Q: The target is a mobilization protein from the Terrabacteria group, possibly a single domain: MAKIKKSDITKLSQLEQQIEQLKGQKKKQEAQLSHKIGVYFLNKLDLDMINSSDELYKVMDKVIEEFKNAKPNSSDENNEDLTENEINQNSK

The starting minibinder has 92 residues: SNLNMSPAERARLIAAVVAIFRGGLDPLVDAVRSGGITAQEAQDSIDELYSVASKKVRQSKSFSDGDKDDFLNGLSDAHAEYRRRAVEAALA

Predicted structure:
Amino acid sequence: MAKIKKSDITKLSQLEQQIEQLKGQKKKQEAQLSHKIGVYFLNKLDLDMINSSDELYKVMDKVIEEFKNAKPNSSDENNEDLTENEINQNSK
Amino acid sequence: SNLNMSPAERARLIAAVVAIFRGGLDPLVDAVRSGGITAQEAQDSIDELYSVASKKVRQSKSFSDGDKDDFLNGLSDAHAEYRRRAVEAALA
Repeated sequence: MAKIKKSDITKLSQLEQQIEQLKGQKKKQEAQLSHKIGVYFLNKLDLDMINSSDELYKVMDKVIEEFKNAKPNSSDENNEDLTENEINQNSK
Repeated sequence: SNLNMSPAERARLIAAVVAIFRGGLDPLVDAVRSGGITAQEAQDSIDELYSVASKKVRQSKSFSDGDKDDFLNGLSDAHAEYRRRAVEAALA
């Protein structure tokens, strides 16, 4: 039973190479961002103002939670409300 | 720097900051492994982050000389480890 051609295997290998190249480009961008954030954070950090490890981790957790909450308060949420209002007025 | 923090809590704070420092270095090694940056580029970034971090520790007024030594040893260990891992990632 003929299932797989050599050209199919070659194309899959080429696609795998493209995926690896894109992963490398993404990792490069992440490394550049990590470096810039690290330098900025360390330059602004005042070790004398940190009172406990728990406080530091709580602040970091709070920043992450604010990013999650920022998604609901994006203009997408406001646009969705406006769109429904406009549809109601226009259709009836 | 004073009675607000026990020696045990200060040790935990040092360990937490060193752990965060290590976490900031992980993307650099990942980028070498993925071919996004060279080992030398990663090592240059690791060296800069270490230099900035050590400067902050040395400038602290709240940590004793002994705590600063523990802090600097933790950073130095991470620095040496991540420089080795960057080279290993390029060879793997």

Where do they meet?

A: All structures and binding effects here are computed, with nothing measured. The binder lies along a mostly helical target surface, from Lys27 and Lys28, past His35, to a hydrophobic stretch including Leu42, Leu47 and Leu56. A binder loop hydrogen-bonds to target Asp48. Each mutant is compared with the running best, initially the starting design.

Q: Should I37V be considered a gain-of-binding mutant?

A: No, it is predicted to be neutral. Binder Ile37, in a loop, rests against target Lys28, and the shorter valine does too, so the extra carbon seems dispensable. Isoleucine stays.

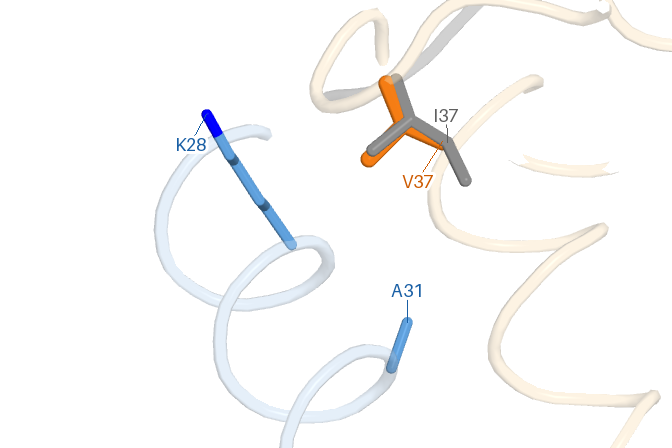
I37V with target Lys28 and Ala31, showing the old side chain in gray, the new one in orange and target residues in blue. Only one of the repeated predictions is pictured each time, with dashes for its possible hydrogen bonds; the text follows the consensus of the predictions, so the two can differ.

Q: Assume K61H is introduced. Is binding predicted to drop?

A: No, it is predicted to stay level. Binder Lys61 hydrogen-bonds to target Asp48 through its backbone. Histidine keeps that bond, probably because it needs no particular side chain.

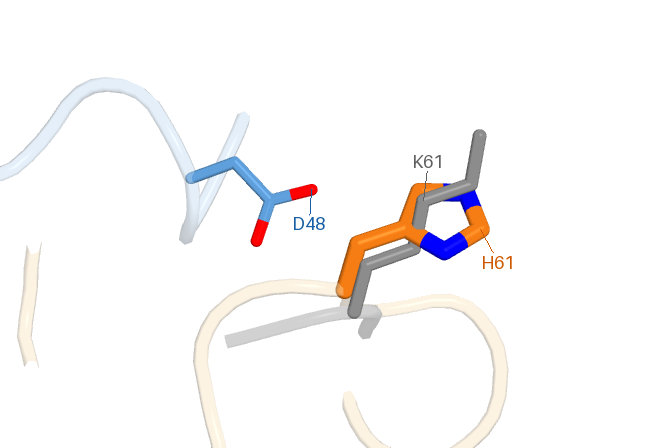
K61H with target Asp48.

Q: Before I put A31D on the order sheet, does it hurt binding?

A: Yes, predicted binding suffers. Binder Ala31, in helix 1, sits against target Lys27, and with aspartate the binder has no reliable placement. An acid beside lysine looks attractive, but the cost of partly burying it may outweigh the attraction.

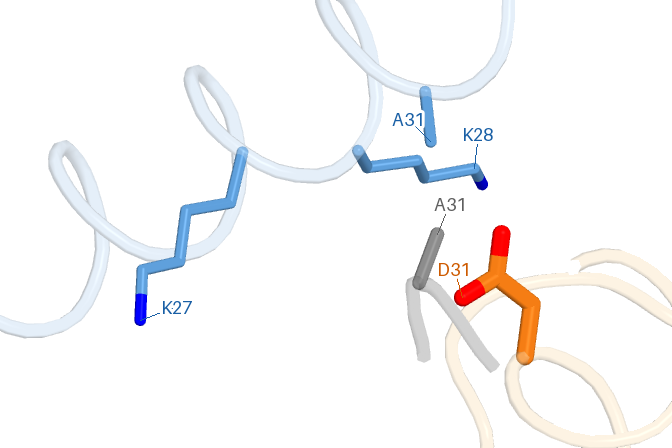
A31D with target Lys27, Lys28 and Ala31.

Q: Does E9L give better affinity than the running best has?

A: No, poorer predicted affinity. Binder Glu9, in helix 1, makes no lasting target contact, yet leucine leaves the binding arrangement uncertain. The contacts don't explain this loss.

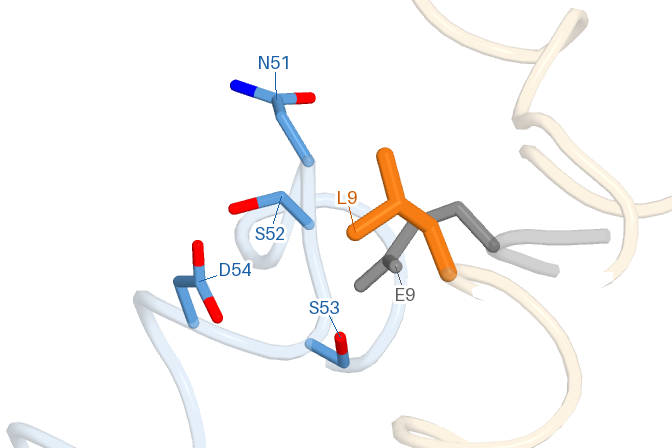
E9L with target Asn51, Ser52, Ser53 and Asp54.

Q: How would K56Y change engagement with the target?

A: It weakens modelled engagement. Binder Lys56, in helix 2, lies against target Leu42 and Asn43 and hydrogen-bonds to the backbone of Asn43 and Leu45. Tyrosine yields no convincing complex, perhaps because a rigid ring fits poorly where a flexible chain can bend.

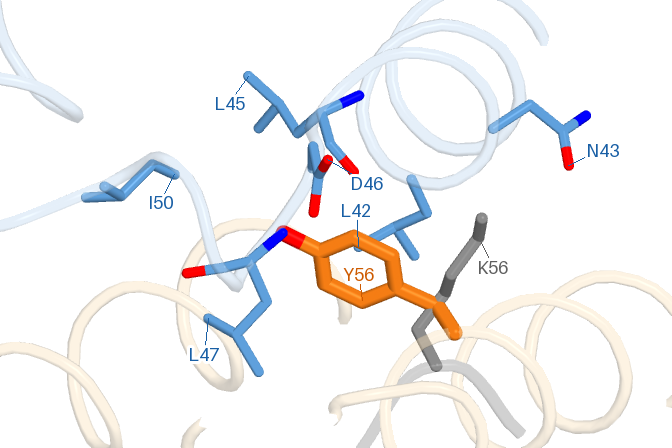
K56Y with target Leu42, Asn43, Leu45 and Leu47.

Q: In which direction do A16L and G36D together push binding?

A: Downward, in the prediction. Binder Ala16, in helix 1, meets target Tyr57, while binder Gly36, in a loop, grazes target Gly24 and Lys28. The mutant cannot be placed with confidence. Crowding by leucine or lost loop flexibility could be responsible.

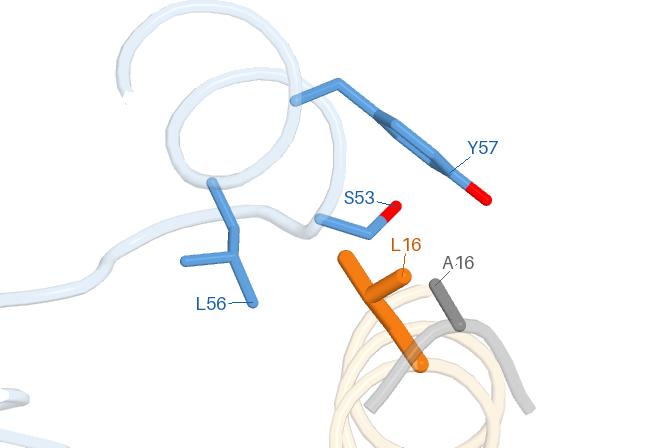
A16L with target Ser53, Leu56 and Tyr57.

Q: Should E9D with D30V be considered a gain-of-binding mutant?

A: No, it is predicted to lose binding. In binder helix 1, Glu9 has no steady partner and Asp30 only brushes target Lys27. The mutant's docking is uncertain. Losing an acid near that lysine may matter, but neither substitution is isolated.

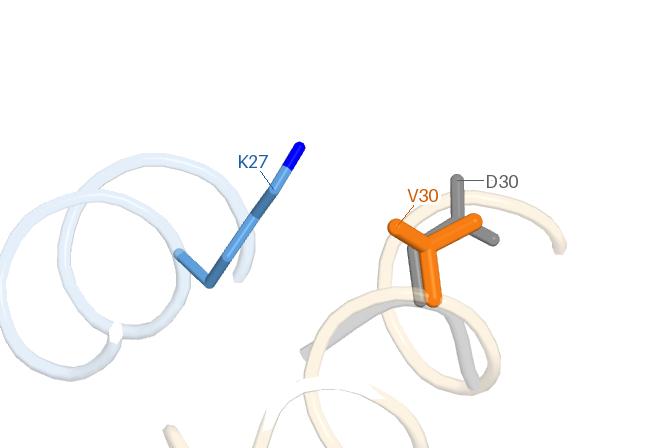
D30V with target Lys27.

Q: Assume A53Q and K56H are introduced. Is binding predicted to drop?

A: Yes, it is predicted to drop. Binder Ala53 and Lys56 both touch target Leu42 from helix 2, and no dependable arrangement emerges after the change. Glutamine may crowd that leucine, or histidine may miss the target backbone that lysine reaches.

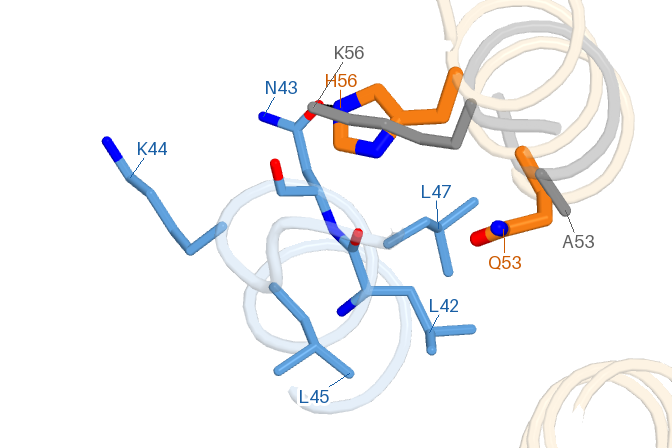
K56H and A53Q with target Leu42, Asn43, Leu45 and Leu47.

Q: Before I order G24F, does it hurt binding?

A: No, it is predicted to help greatly, and this mutant becomes the running best. Binder Gly24, in helix 1, offers only a backbone hydrogen bond to target Ser34. Phenylalanine keeps that bond and lays its ring against target Ile37, Gly38 and Phe41. It probably fills hydrophobic space left open because Gly38 has no side chain. Binder Ser45 also gains a hydrogen bond to target His35.

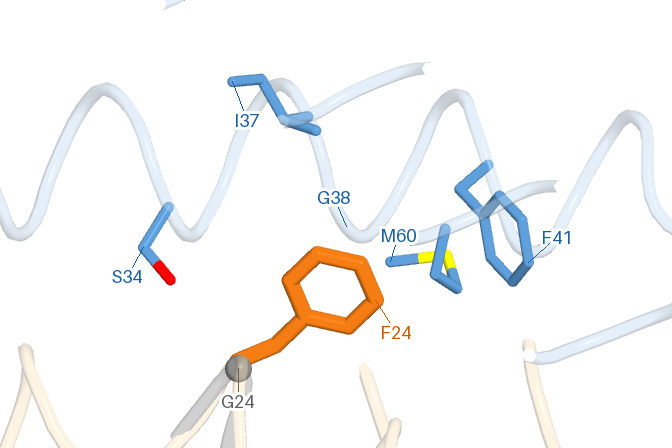
G24F with target Ser34, Ile37, Gly38, Phe41 and Met60.

Q: Does E48D give better affinity than the running best has?

A: No, about equal predicted affinity. Binder Glu48, in helix 2, hydrogen-bonds to target His35 and touches Val39. The shorter aspartate keeps the bond and leans on His35 instead, apparently an even trade.

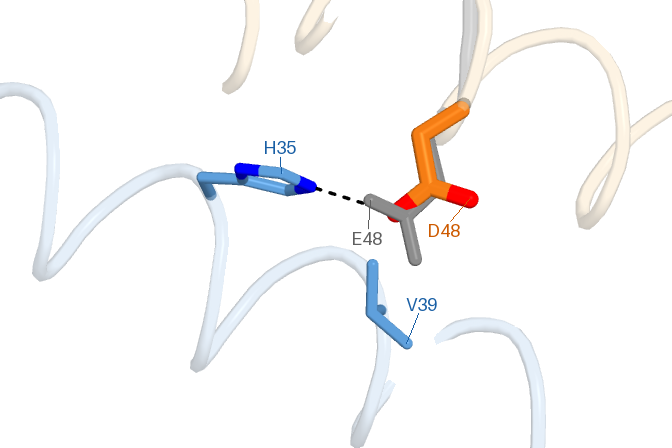
E48D with target His35 and Val39.

Q: How would I20K change engagement?

A: It leaves modelled engagement about the same. Binder Ile20, in helix 1, contacts target Leu56 and Met60, whereas lysine contacts Phe41 and Met60. Its long hydrocarbon stem may stand in for isoleucine, which stays in the running best.

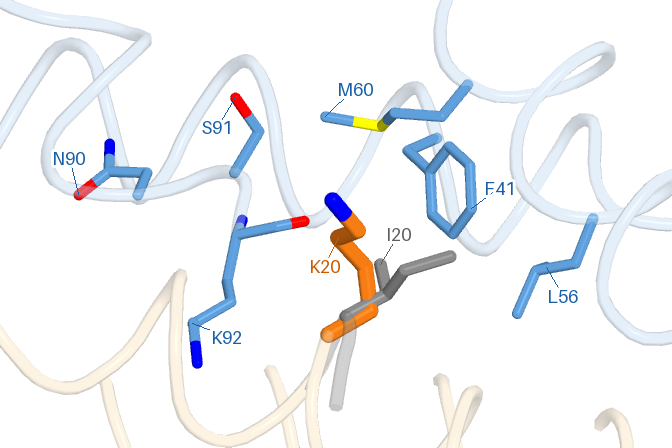
I20K with target Phe41, Leu56 and Met60.

Q: In which direction do F24M and D30S push binding?

A: Predicted binding goes down. Methionine at binder position 24 keeps the bond to target Ser34 and contact with Gly38 and Phe41, but exchanges Ile37 for Leu42. Binder Ser30 gains a hydrogen bond to target Lys27. Losing the broad, flat ring is a plausible cause, though the lost acid could contribute.

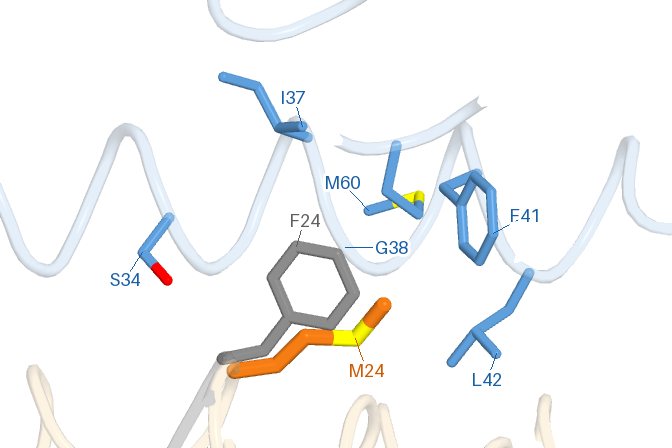
F24M with target Ile37, Gly38, Phe41 and Leu42.

Q: Should E48Y with K56M be considered a gain-of-binding mutant?

A: Yes, it gains predicted binding, and both substitutions are carried forward. Binder Tyr48 gives up the hydrogen bond to target His35 and lies against His35 and Val39. Binder Met56 trades lysine's contacts, including its bonds to the target backbone, for packing against target Leu45 and Leu47. A flexible, nonpolar chain should suit those leucines, but this pair alone cannot assign the credit.

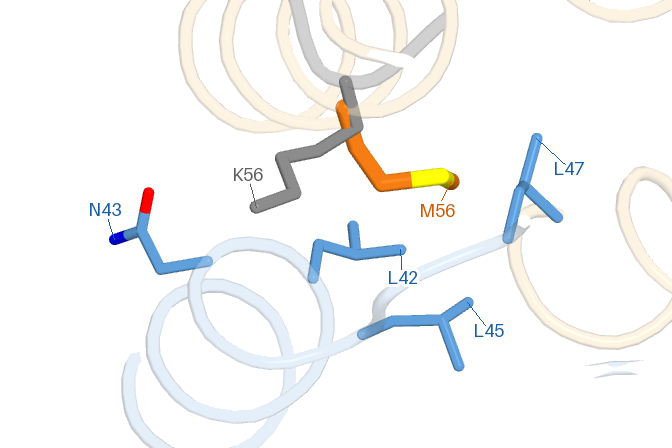
K56M with target Leu42, Asn43, Leu45 and Leu47.

Q: Assume V17F is introduced. Is binding predicted to drop?

A: No, it is predicted to rise, and V17F joins the running best. Binder Val17, in helix 1, scarcely reaches target Leu47 and Leu56. Phenylalanine settles among target Leu42, Leu45 and Leu56, probably burying hydrophobic surface that valine is too short to cover. Nearby, binder Phe24 exchanges a contact with target Leu42 for Met60.

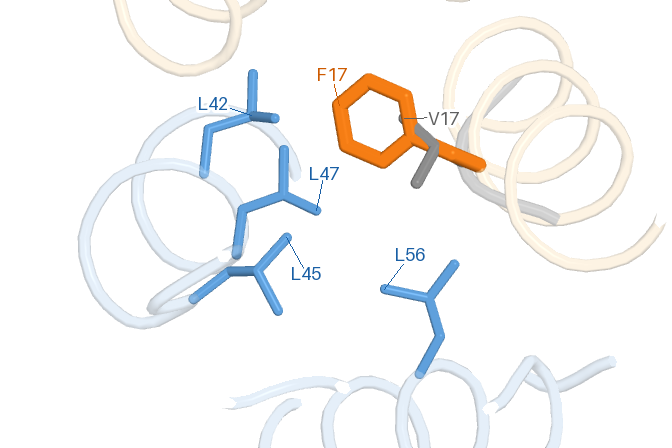
V17F with target Leu42, Leu45, Leu47 and Leu56.

Q: Before Y48E goes on the order sheet, does it hurt binding?

A: No, it is essentially neutral in the prediction, so binder Tyr48 stays. Glutamate restores the hydrogen bond to target His35 but lacks tyrosine's contact with Val39. Since this reversal changes so little, K56M probably supplies most of the earlier pair's gain.

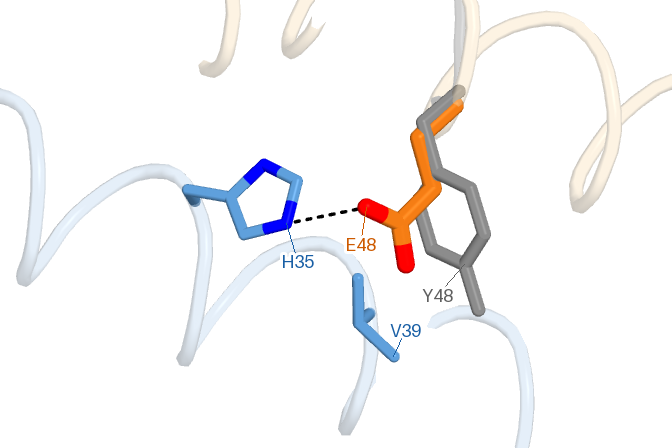
Y48E with target His35 and Val39.

Q: Does S34A give better affinity than the running best has?

A: No, computed affinity is about equal. Binder Ser34, in helix 1, rests on target Lys27, and alanine does the same, suggesting that the hydroxyl adds little.

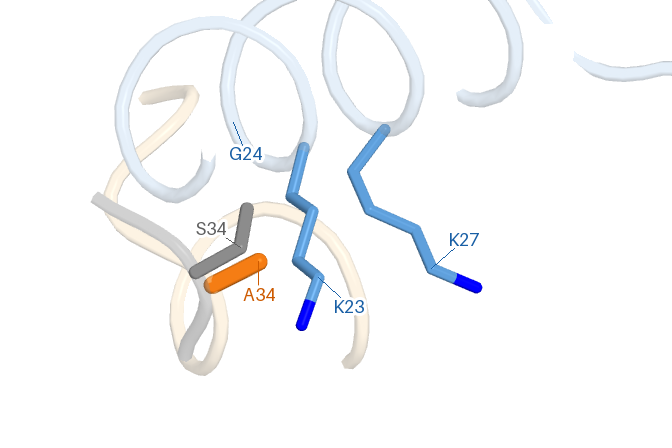
S34A with target Lys23, Gly24 and Lys27.

Q: How would L28Q with G36S change engagement?

A: Predicted engagement is essentially unchanged. Binder Gln28, in helix 1, keeps leucine's contact with target Ala31 and hydrogen-bonds to its backbone. Binder Ser36 meets target Gly24 and Lys28 more fully than glycine does and bonds to the Gly24 backbone. These bonds may merely replace bonds to water.

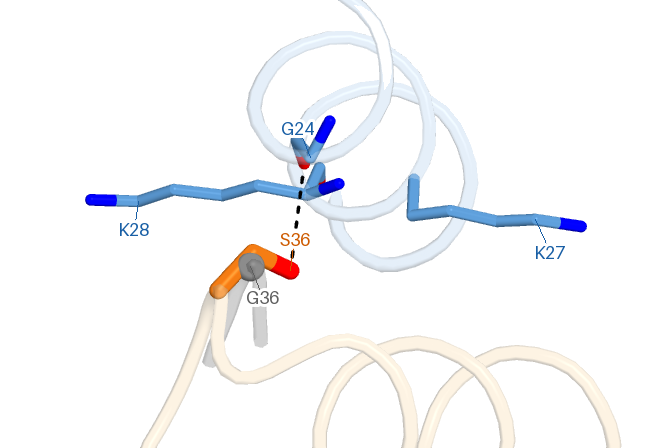
G36S with target Gly24, Lys27 and Lys28.

Q: In which direction does M5G push binding?

A: Nowhere; predicted binding stays put. Binder Met5, in the opening loop, touches target Asn51. Glycine loses that contact, which suggests that it contributes little.

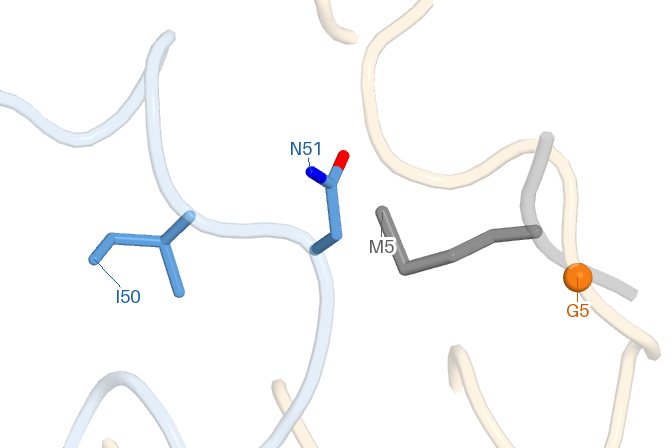
M5G with target Ile50 and Asn51.

Q: Which design is best overall?

A: The one carrying V17F, G24F, E48Y and K56M, predicted to bind far better than the start: SNLNMSPAERARLIAAFVAIFRGFLDPLVDAVRSGGITAQEAQDSIDYLYSVASKMVRQSKSFSDGDKDDFLNGLSDAHAEYRRRAVEAALA

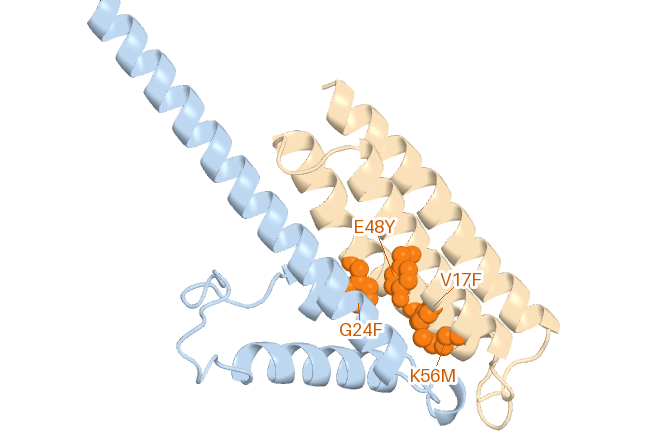
The final complex, with the target in pale blue, the binder in pale orange and side chains that differ from the start as orange spheres.

Q: What does this target want from a binder?

A: The predictions favor filling its hydrophobic surface. Phenylalanine at binder position 24 gives the largest gain, covering target Ile37, Gly38, Phe41 and Met60. Phenylalanine at binder position 17 and, probably, flexible methionine at 56 suit the target's cluster of leucines. Around this core, binder residues 60 to 62 hydrogen-bond to target Asp48, and binder position 48 accepts an acid or tyrosine beside target His35.

The substitutions at binder positions 5, 20, 34, 37 and 61 make little difference, as do added hydrogen bonds from 28 and 36. The predictions disfavor aspartate at binder position 31, leucine at 9 and tyrosine at 56. Enlarging binder Ala16 or Ala53, or replacing Phe24 with methionine, also looks risky, though that evidence comes only from paired substitutions.